# Fitting an antibody Fv to a ketosteroid isomerase homolog

This site on a ketosteroid isomerase homolog poses a mixed chemical problem. Greasy side chains on its helices and strands lie among acids, arginines and exposed backbone, so a binder must cover nonpolar surface without leaving buried polar groups unpartnered.

Target sequence: MTDGPELDPVSVAVRFNECINRRDPDAMSDLMSEDHCFVDTEGAVISGRQPCLDAWRVFFASFPDYRNHFASIIVRGGVATAVGHSVCSEPSLAGPALWTAVVRQNKVAEWRVYADTPEARTRLAIRQD

Starting Fv: VH: QVQLVQSGAEVKKPGASVKVSCKASGYDLKVYFMHWVRQAPGQGLEWMGRILLDSDLIKYAPRLQDRVTMTRDTSTSTVYMELSSLRSEDTAVYYCARTKFFFGGIAYWGQGTTVTVSS VL: DVVMTQSPLSLPVTLGQPASISCKSSQSLLLFLGNSALNWFQQRPGQSPRRLIYEASSRASGVPDRFSGSGSGTDFTLKISRVEAEDVGVYYCMQDRNSPYTFGQGTRLEIK

A model of the two together, with the target as the first chain:
């Protein structure tokens, strides 16, 4: 029996983001389902927990000042949706962003990042004010 | 803007190896996937594998994994694809293709390198 | 491996008329949020491929709005609302849901 108490998807998504901000891929692995996938702002997919972790290790080594800041986060049906921004000395990695985390059985099954555009906000049912 | 420039055409005999280079220039985000895709004459596209830069983290297509090697030169922003034990069926245009962003989908393609395998 | 099957393989079209290309996958390409990991590429004669559509229906940057993608799961369509001379070439679907990534056989579009 590997299930602990069920956590709300916001708590899981926030913990996952804290691991990103600490550059802690081992803790991230504990929060990923085996079939975990990452989806980027252009819908490209990396499938599998280990391939995603391998990519994160390289990313953390390359951009040690990268941070995500959530301004708000809501949940519907096992999906956490966050609005915020990233900071990084690399300008192409900084600025407004949106995220979704699909949470199942206290694990992130999908982590997705979006450019914060009117189209993305409409897709995610986020008020633009 | 990212540009990918590949090495020139090659003619090889069966059983030989070929090493194709792909150099990225322009915008310098250094963490991205470089993919290799080939196209035999009159045929469609076949994915050969990818390498995550700047690392040696590689995924090969299973049908080619025993014969393909991907490497990088960190000092020149260059990726290499080597295919060994060449057969006439390996005659193709070989493309490098890279992602726009860290995890991204294929966005930029090299001009292609023609490899001809004939006896 | 996920098998991608395109139809038709040859598509003669009158200039200014619509065109439609089908792509079917042997396995679902759905992500957990219900989006599909399906891409469309265009290869003009003598040129490298370029991406037209990602995630089944999203146009890549710089792609004219006469190109549209639709479909989900296993069945996908690329449409060109009014074919122009520059649209001549071969069109490929590709899935990036599962490794190895795989392409359809291609559809050759020609002006008749």
């Amino acid at each position: 029996m590997t299930d602990g108490p069920e956590l709300d998807p916001v708590s899981v998504a926030v913990r996952f983001n804290e691991c990103i901000n600490r550059r802690d891929p081992d803790a991230m692995s504990d929060l990923m389902s085996e079939d975990h996938c990452f989806v980027d702002t252009e819908g490209a997919v990396i499938s599998g927990r280990q391939p995603c972790l391998d990519a994160w290790r390289v990313f953390f080594a390359s951009f040690p000042d990268y941070r995500n800041h959530f301004a708000s986060i809501i949940v519907r049906g096992g999906v956490a949706t966050a609005v915020g921004h990233s900071v990084c000395s690399e300008p192409s990695l900084a600025g407004p962003a949106l995220w979704t985390a699909v949470v199942r059985q206290n694990k992130v099954a999908e982590w997705r990042v979006y450019a914060d555009t009117p189209e993305a906000r409409t897709r995610l049912a986020i008020r633009q004010d | 803007q990212v540009q990918l420039v590949q090495s020139g055409a090659e003619v090889k005999k069966p059983g030989a190896s070929v090493k194709v280079s792909c150099k990225a220039s322009g915008y310098d985000l250094k963490v991205y996937f470089m993919h290799w895709v080939r196209q035999a004459p009159g045929q469609g596209l076949e994915w050969m594998g990818r390498i995550l830069l700047d690392s040696d983290l590689i995924k090969y297509a299973p049908r080619l994994q025993d014969r393909v090697t991907m490497t990088r030169d960190t000092s020149t922003s260059t990726v290499y694809m080597e295919l060994s034990s060449l057969r006439s069926e390996d005659t193709a245009v070989y493309y490098c293709a890279r992602t726009k962003f860290f995890f991204g989908g294929i966005a930029y393609w090299g001009q292609g390198t023609t490899v001809t395998v004939s006896s | 491996d996920v098998v991608m099957t395109q139809s038709p393989l040859s598509l003669p079209v009158t200039l200014g008329q619509p065109a439609s290309i089908s792509c079917k996958s042997s396995q679902s390409l759905l992500l957990f949020l219900g989006n599909s990991a399906l891409n469309w590429f265009q290869q003009r004669p003598g040129q490298s491929p370029r991406r037209l559509i990602y995630e089944a229906s999203s146009r890549a940057s710089g792609v004219p709005d006469r190109f549209s993608g639709s479909g989900s799961g296993t069945d996908f369509t690329l449409k060109i609302s009014r074919v122009e001379a520059e649209d001549v070439g071969v069109y490929y679907c590709m899935q990036d849901r599962n490794s190895p990534y795989t392409f359809g056989q291609g559809t050759r579009l020609e002006i008749k």

Every structure and binding outcome here is a prediction from a modelled interface, not a measurement. Residues are numbered sequentially along each chain, and binder residues are marked VH or VL. The starting Fv serves as the current lead until a mutant outperforms it.

## 1. VH Leu52Pro and VH Phe102Ala

Would VH Leu52Pro with VH Phe102Ala make the binder better? Probably not; it looks worse. Both positions, in CDR-H2 and CDR-H3 respectively, lose contact with target Ala55, although they still reach its helix. Less nonpolar cover is a plausible cause, but neither substitution can be blamed alone.

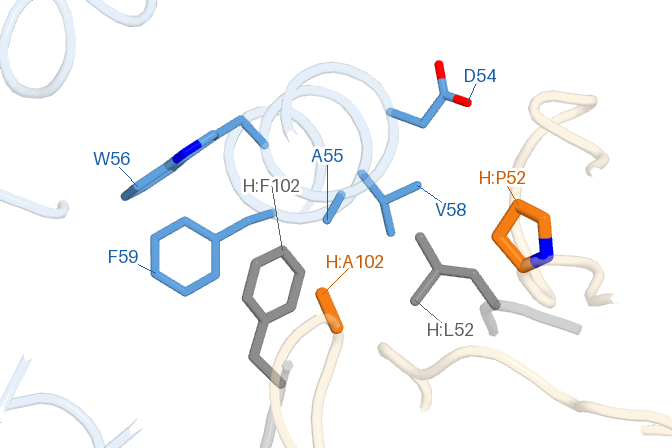
VH Leu52Pro and VH Phe102Ala near target Ala55, Val58 and Phe59, with old side chains gray, new ones orange and target residues blue. Here and below, any dashes link polar atoms that lie close in one sampled model; the description keeps to bonds found in a majority of the models.

## 2. VH Phe103Tyr and VH Gly105Ile

Judge the mutant with VH Phe103Tyr and VH Gly105Ile: does predicted binding drop? Yes, it drops. In CDR-H3, the tyrosine keeps the old ring's contacts with target Phe38, Ile46 and Ala55, while isoleucine presses against target Glu42 and Ala44, where glycine made little contact. A hydroxyl in greasy surroundings or a stiffer loop could be the cost.

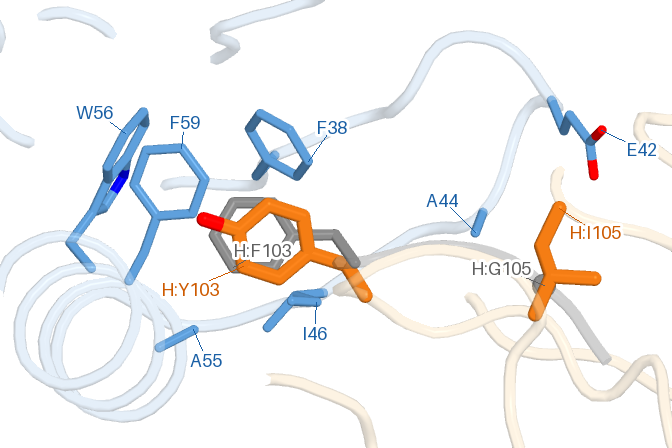
VH Phe103Tyr and VH Gly105Ile with target Phe38, Glu42, Ala44, Ile46 and Ala55.

## 3. VH Phe103Glu

Does VH Phe103Glu make the binder stick better? No, it makes predicted binding far worse. Glutamate still meets target Phe38 but gives up Ile46 and Ala55 and lies against Asp40. This lone substitution suggests that a nonpolar patch bordered by an acid is a poor home for negative charge.

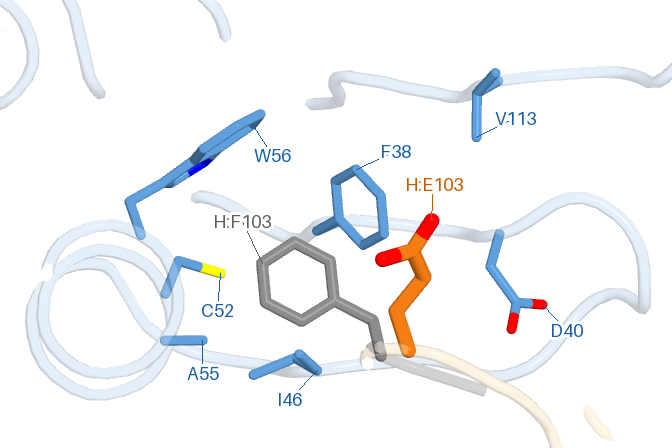
VH Phe103Glu among target Phe38, Asp40, Ile46 and Ala55.

## 4. VH Phe103Ile and VL Arg97Thr

Which direction does predicted affinity move with VH Phe103Ile and VL Arg97Thr? Sharply downward. Isoleucine retains target Phe38 and Ile46 but trades Ala55 for Asp40. In CDR-L3, threonine loses the arginine's hydrogen bonds to target Ser47, and VL Tyr101 lets go of the target Val45 backbone. The missing ring, the lost bonds or both may be responsible.

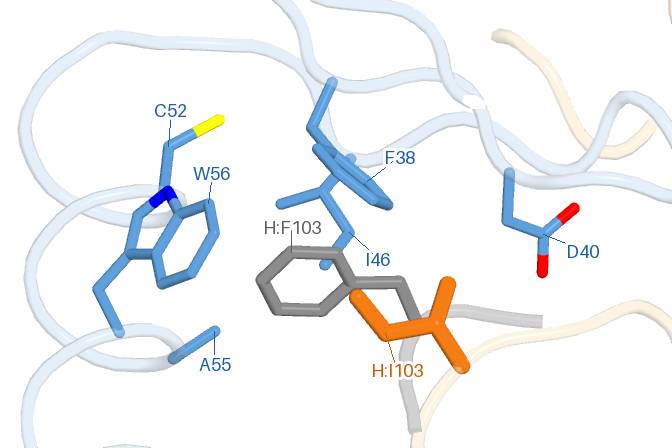
VH Phe103Ile beside target Phe38, Asp40, Ile46 and Ala55.

## 5. VH Lys100Tyr and VL Tyr54His

Would VH Lys100Tyr with VL Tyr54His improve the binder? Probably not; it looks worse. The CDR-H3 lysine forms a salt bridge with target Glu42, whereas its replacement finds no stable partner. The framework histidine stays against Glu42 and adds a hydrogen bond to its backbone, which may not repay the lost charge pairing.

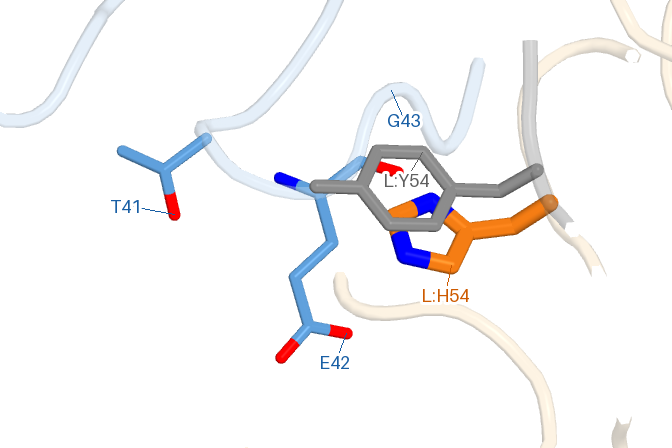
VL Tyr54His next to target Thr41, Glu42 and Gly43.

## 6. VH Tyr27Arg

Consider VH Tyr27Arg: does modelled binding drop? No, it holds steady. Neither side chain makes lasting target contact from this CDR-H1 position in these models, so the added charge seems to go unused. VH Leu52 slips off target Ala55 at no evident cost, and the current lead stays.

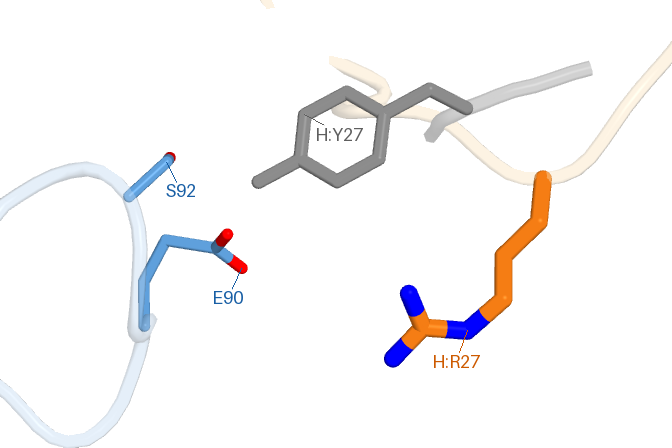
VH Tyr27Arg with target Glu90 and Ser92.

## 7. VH Phe102Leu and VL Phe32Tyr

Do VH Phe102Leu and VL Phe32Tyr help the binder stick? No, they make predicted binding worse. Leucine keeps target Phe59 but loses Ala55, as does VH Leu52. In CDR-L1, tyrosine gains a hydrogen bond to target Asp35 and loses contact with Cys37. As in mutant 1, removing the VH Phe102 ring accompanies a decline, but a second substitution again obscures the cause.

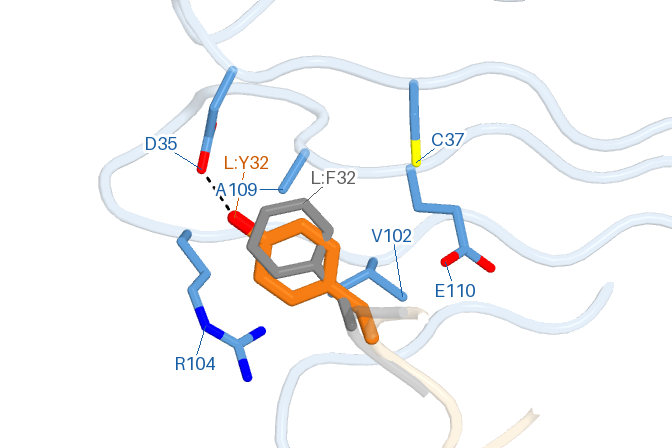
VL Phe32Tyr among target Asp35, Cys37, Val102, Arg104 and Glu110.

## 8. VH Ala107Lys and VL Asp96Asn

Which way does computed affinity move with VH Ala107Lys and VL Asp96Asn? Upward, and this mutant becomes the current lead. In CDR-L3, aspartate only grazes target Gly43, Ala44 and Val45, while asparagine hydrogen-bonds to the Gly43 backbone. New hydrogen bonds also join VL Arg51 to the target Glu42 backbone and the VL Leu33 backbone to target Glu110.

An amide can donate a hydrogen bond and carries no charge, which plausibly suits this acidic stretch. VH position 107, in CDR-H3, makes no persistent contact before or after, yet lysine could help through longer-range attraction, so the credit belongs to the pair.

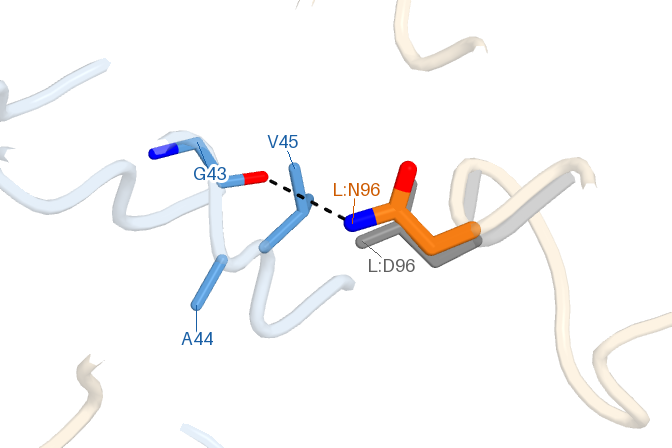
VL Asp96Asn alongside target Gly43, Ala44 and Val45.

## 9. VL Asn35Asp

Would VL Asn35Asp make the binder better? Probably not; it looks unchanged. The CDR-L1 asparagine only brushes target Arg112 and Arg123, and aspartate forms salt bridges with them. The cost of stripping water from the charges may cancel their attraction. The current lead keeps asparagine.

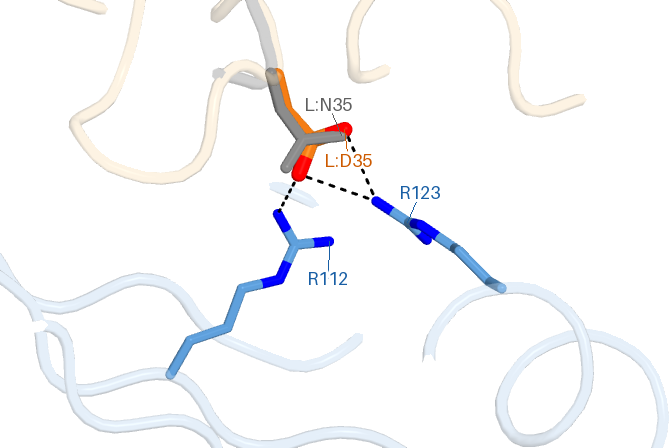
VL Asn35Asp with target Arg112 and Arg123.

## 10. VH Leu29Ile and VL Asn96Trp

Judge VH Leu29Ile with VL Asn96Trp: does predicted binding fall? Yes, it falls steeply. The CDR-H1 isoleucine keeps target Phe63 and Glu90 and adds Leu93. Tryptophan forfeits the hydrogen bond to target Gly43 and makes little contact despite its bulk, while VH Val31 and VH Leu52 lose some of their hold on the target helix. Tryptophan is the likelier culprit, though it is not tested alone.

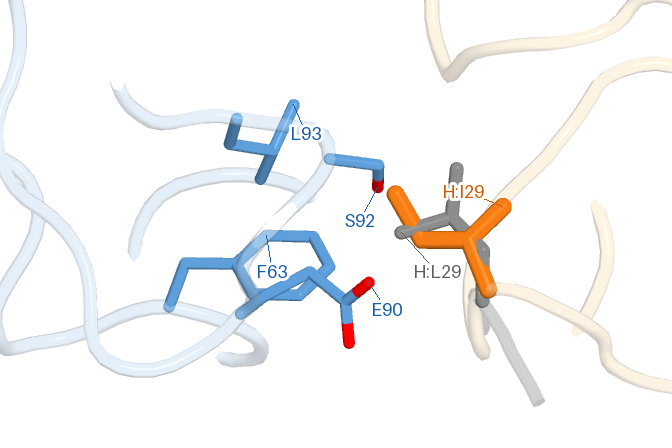
VH Leu29Ile near target Phe63, Glu90, Ser92 and Leu93.

## 11. VH Phe101Met

Does VH Phe101Met make the binder stick better? No, predicted binding stays roughly where it was. This CDR-H3 phenylalanine has no consistent partner in the current lead, and methionine merely skims target Ser92 and Leu93. Such glancing contact apparently adds little, and the substitution is not kept.

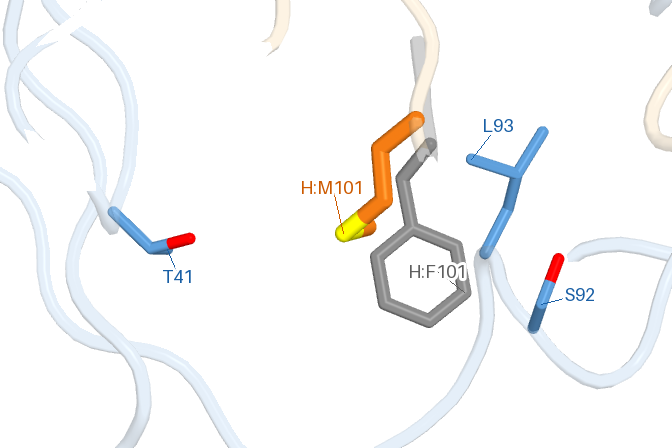
VH Phe101Met with target Thr41, Ser92 and Leu93.

## 12. VL Leu33Val and VL Asn35Asp

Where does predicted affinity go with VL Leu33Val and VL Asn35Asp? Downward. The shorter valine in CDR-L1 keeps target Val79 and Thr100 and adds a backbone hydrogen bond to Arg112, but no longer reaches Val102. Neighbouring VL Phe32 loses target Asp35 and Cys37, and the new aspartate forms no salt bridge. Since VL Asn35Asp alone is neutral, valine probably drives the loss, by itself or in combination.

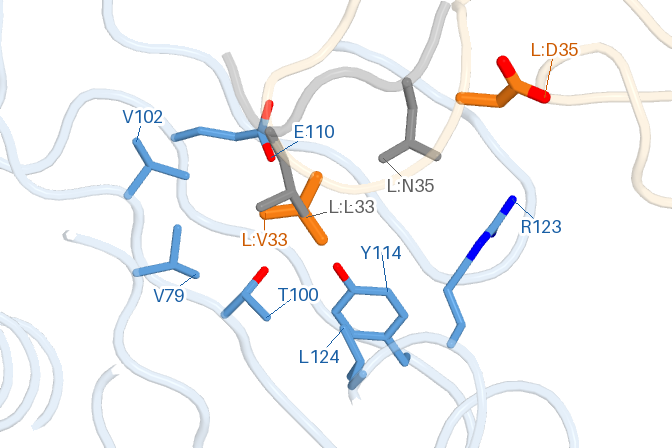
VL Leu33Val and VL Asn35Asp with target Val79, Thr100, Val102, Glu110 and Arg123.

## 13. VL Phe32Pro

Would VL Phe32Pro make the binder better? Probably, yes, and this mutant becomes the current lead. Proline still rests against target Cys37, Val102, Ala109 and Glu110, while the position's backbone hydrogen bond moves from Glu110 to Arg104. It gives up target Asp35, and VL Leu33 loses target Thr100. Because proline restricts the backbone, it may hold CDR-L1 in a shape that fits these strands, a benefit that contacts alone would not show.

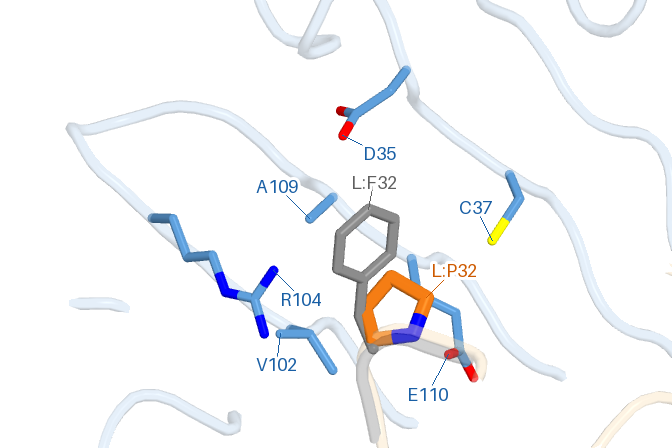
VL Phe32Pro among target Cys37, Val102, Arg104, Ala109 and Glu110.

## 14. VL Ser58Ile

Take VL Ser58Ile: does computed binding drop? No, it holds steady. The CDR-L2 serine has no regular target contact, whereas isoleucine leans on target Arg123. That arginine, however, loses its hydrogen bond with VL Asn35 and its salt bridge with VL Glu55. The exchange seems about even, and serine stays.

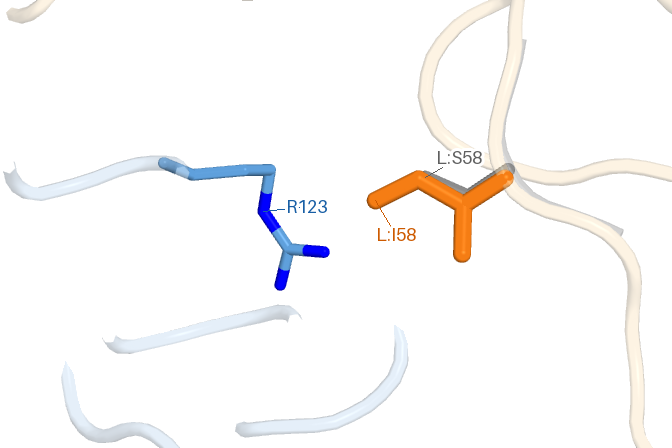
VL Ser58Ile beside target Arg123.

## 15. VH Leu52Ile

Does VH Leu52Ile give the binder a firmer grip? No, predicted binding stays about the same. Isoleucine keeps target Val58 but loses Ala55, while VH Phe102 picks up Val58 and VH Tyr27 loses a hydrogen bond to target Glu90. These and other small shifts appear to balance, so the current lead retains leucine.

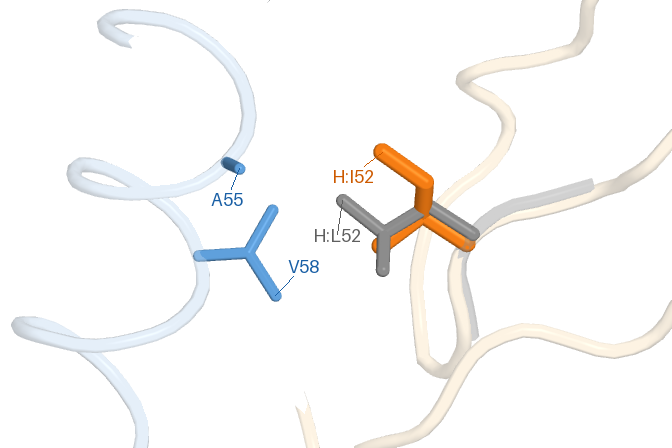
VH Leu52Ile next to target Ala55 and Val58.

## 16. VL Asn35Asp

Which direction does predicted affinity move with VL Asn35Asp, now that VL Pro32 is present? Nowhere; it stays put. Aspartate replaces a hydrogen bond to target Arg123 with salt bridges to Arg112 and Arg123, and VL Leu33 regains target Thr100. As in mutant 9, the charge pairing seems to bring no net reward, and it is not carried forward.

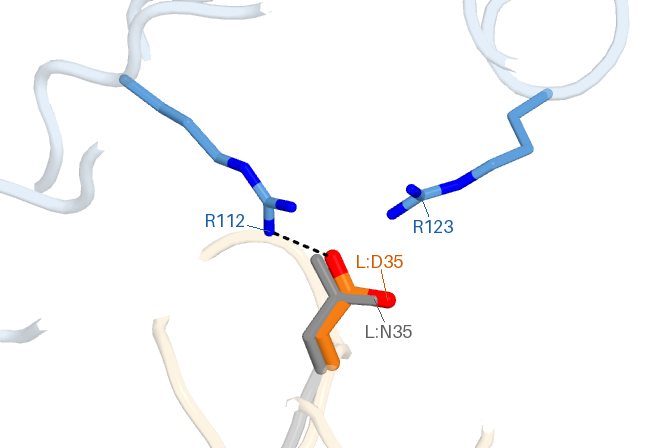
VL Asn35Asp near target Arg112 and Arg123.

## The resulting design

Mutant 13 is the best overall. It carries VH Ala107Lys, VL Asp96Asn and VL Phe32Pro, and it is predicted to bind far better than the starting Fv, with a confidently modelled interface.

Final Fv: VH: QVQLVQSGAEVKKPGASVKVSCKASGYDLKVYFMHWVRQAPGQGLEWMGRILLDSDLIKYAPRLQDRVTMTRDTSTSTVYMELSSLRSEDTAVYYCARTKFFFGGIKYWGQGTTVTVSS VL: DVVMTQSPLSLPVTLGQPASISCKSSQSLLLPLGNSALNWFQQRPGQSPRRLIYEASSRASGVPDRFSGSGSGTDFTLKISRVEAEDVGVYYCMQNRNSPYTFGQGTRLEIK

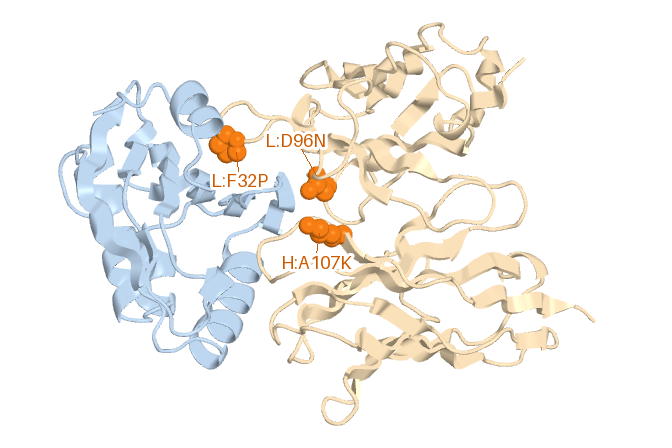
The whole final complex, with the target pale blue, the binder pale orange and the side chains that differ from the start as orange spheres.

## What does this target want from a binder?

The predictions favor nonpolar cover over target Phe38, Ile46, Ala55, Val58 and Phe59. Phenylalanines at VH 102 and 103 supply much of it, with the clearest evidence at 103, and either leucine or isoleucine serves at VH 52. On the strands around target Val102, they favor proline at VL 32 and the reach of leucine at VL 33.

From target Glu42 to Ser47, the models favor polar partners: asparagine at VL 96, introduced together with lysine at VH 107, alongside VL Arg51, VL Arg97 and VL Tyr101. VH Lys100 also looks worth keeping. VL Glu55 already pairs with target Arg112 and Arg123, and another acid at VL 35 earns no predicted gain.

The predictions argue most directly against an acid at VH 103. Less certainly, because the substitutions come in pairs, they also discourage bulk at VL 96 or VH 105, tyrosine or isoleucine at VH 103, and smaller side chains at VH 102, VL 33 or VL 97.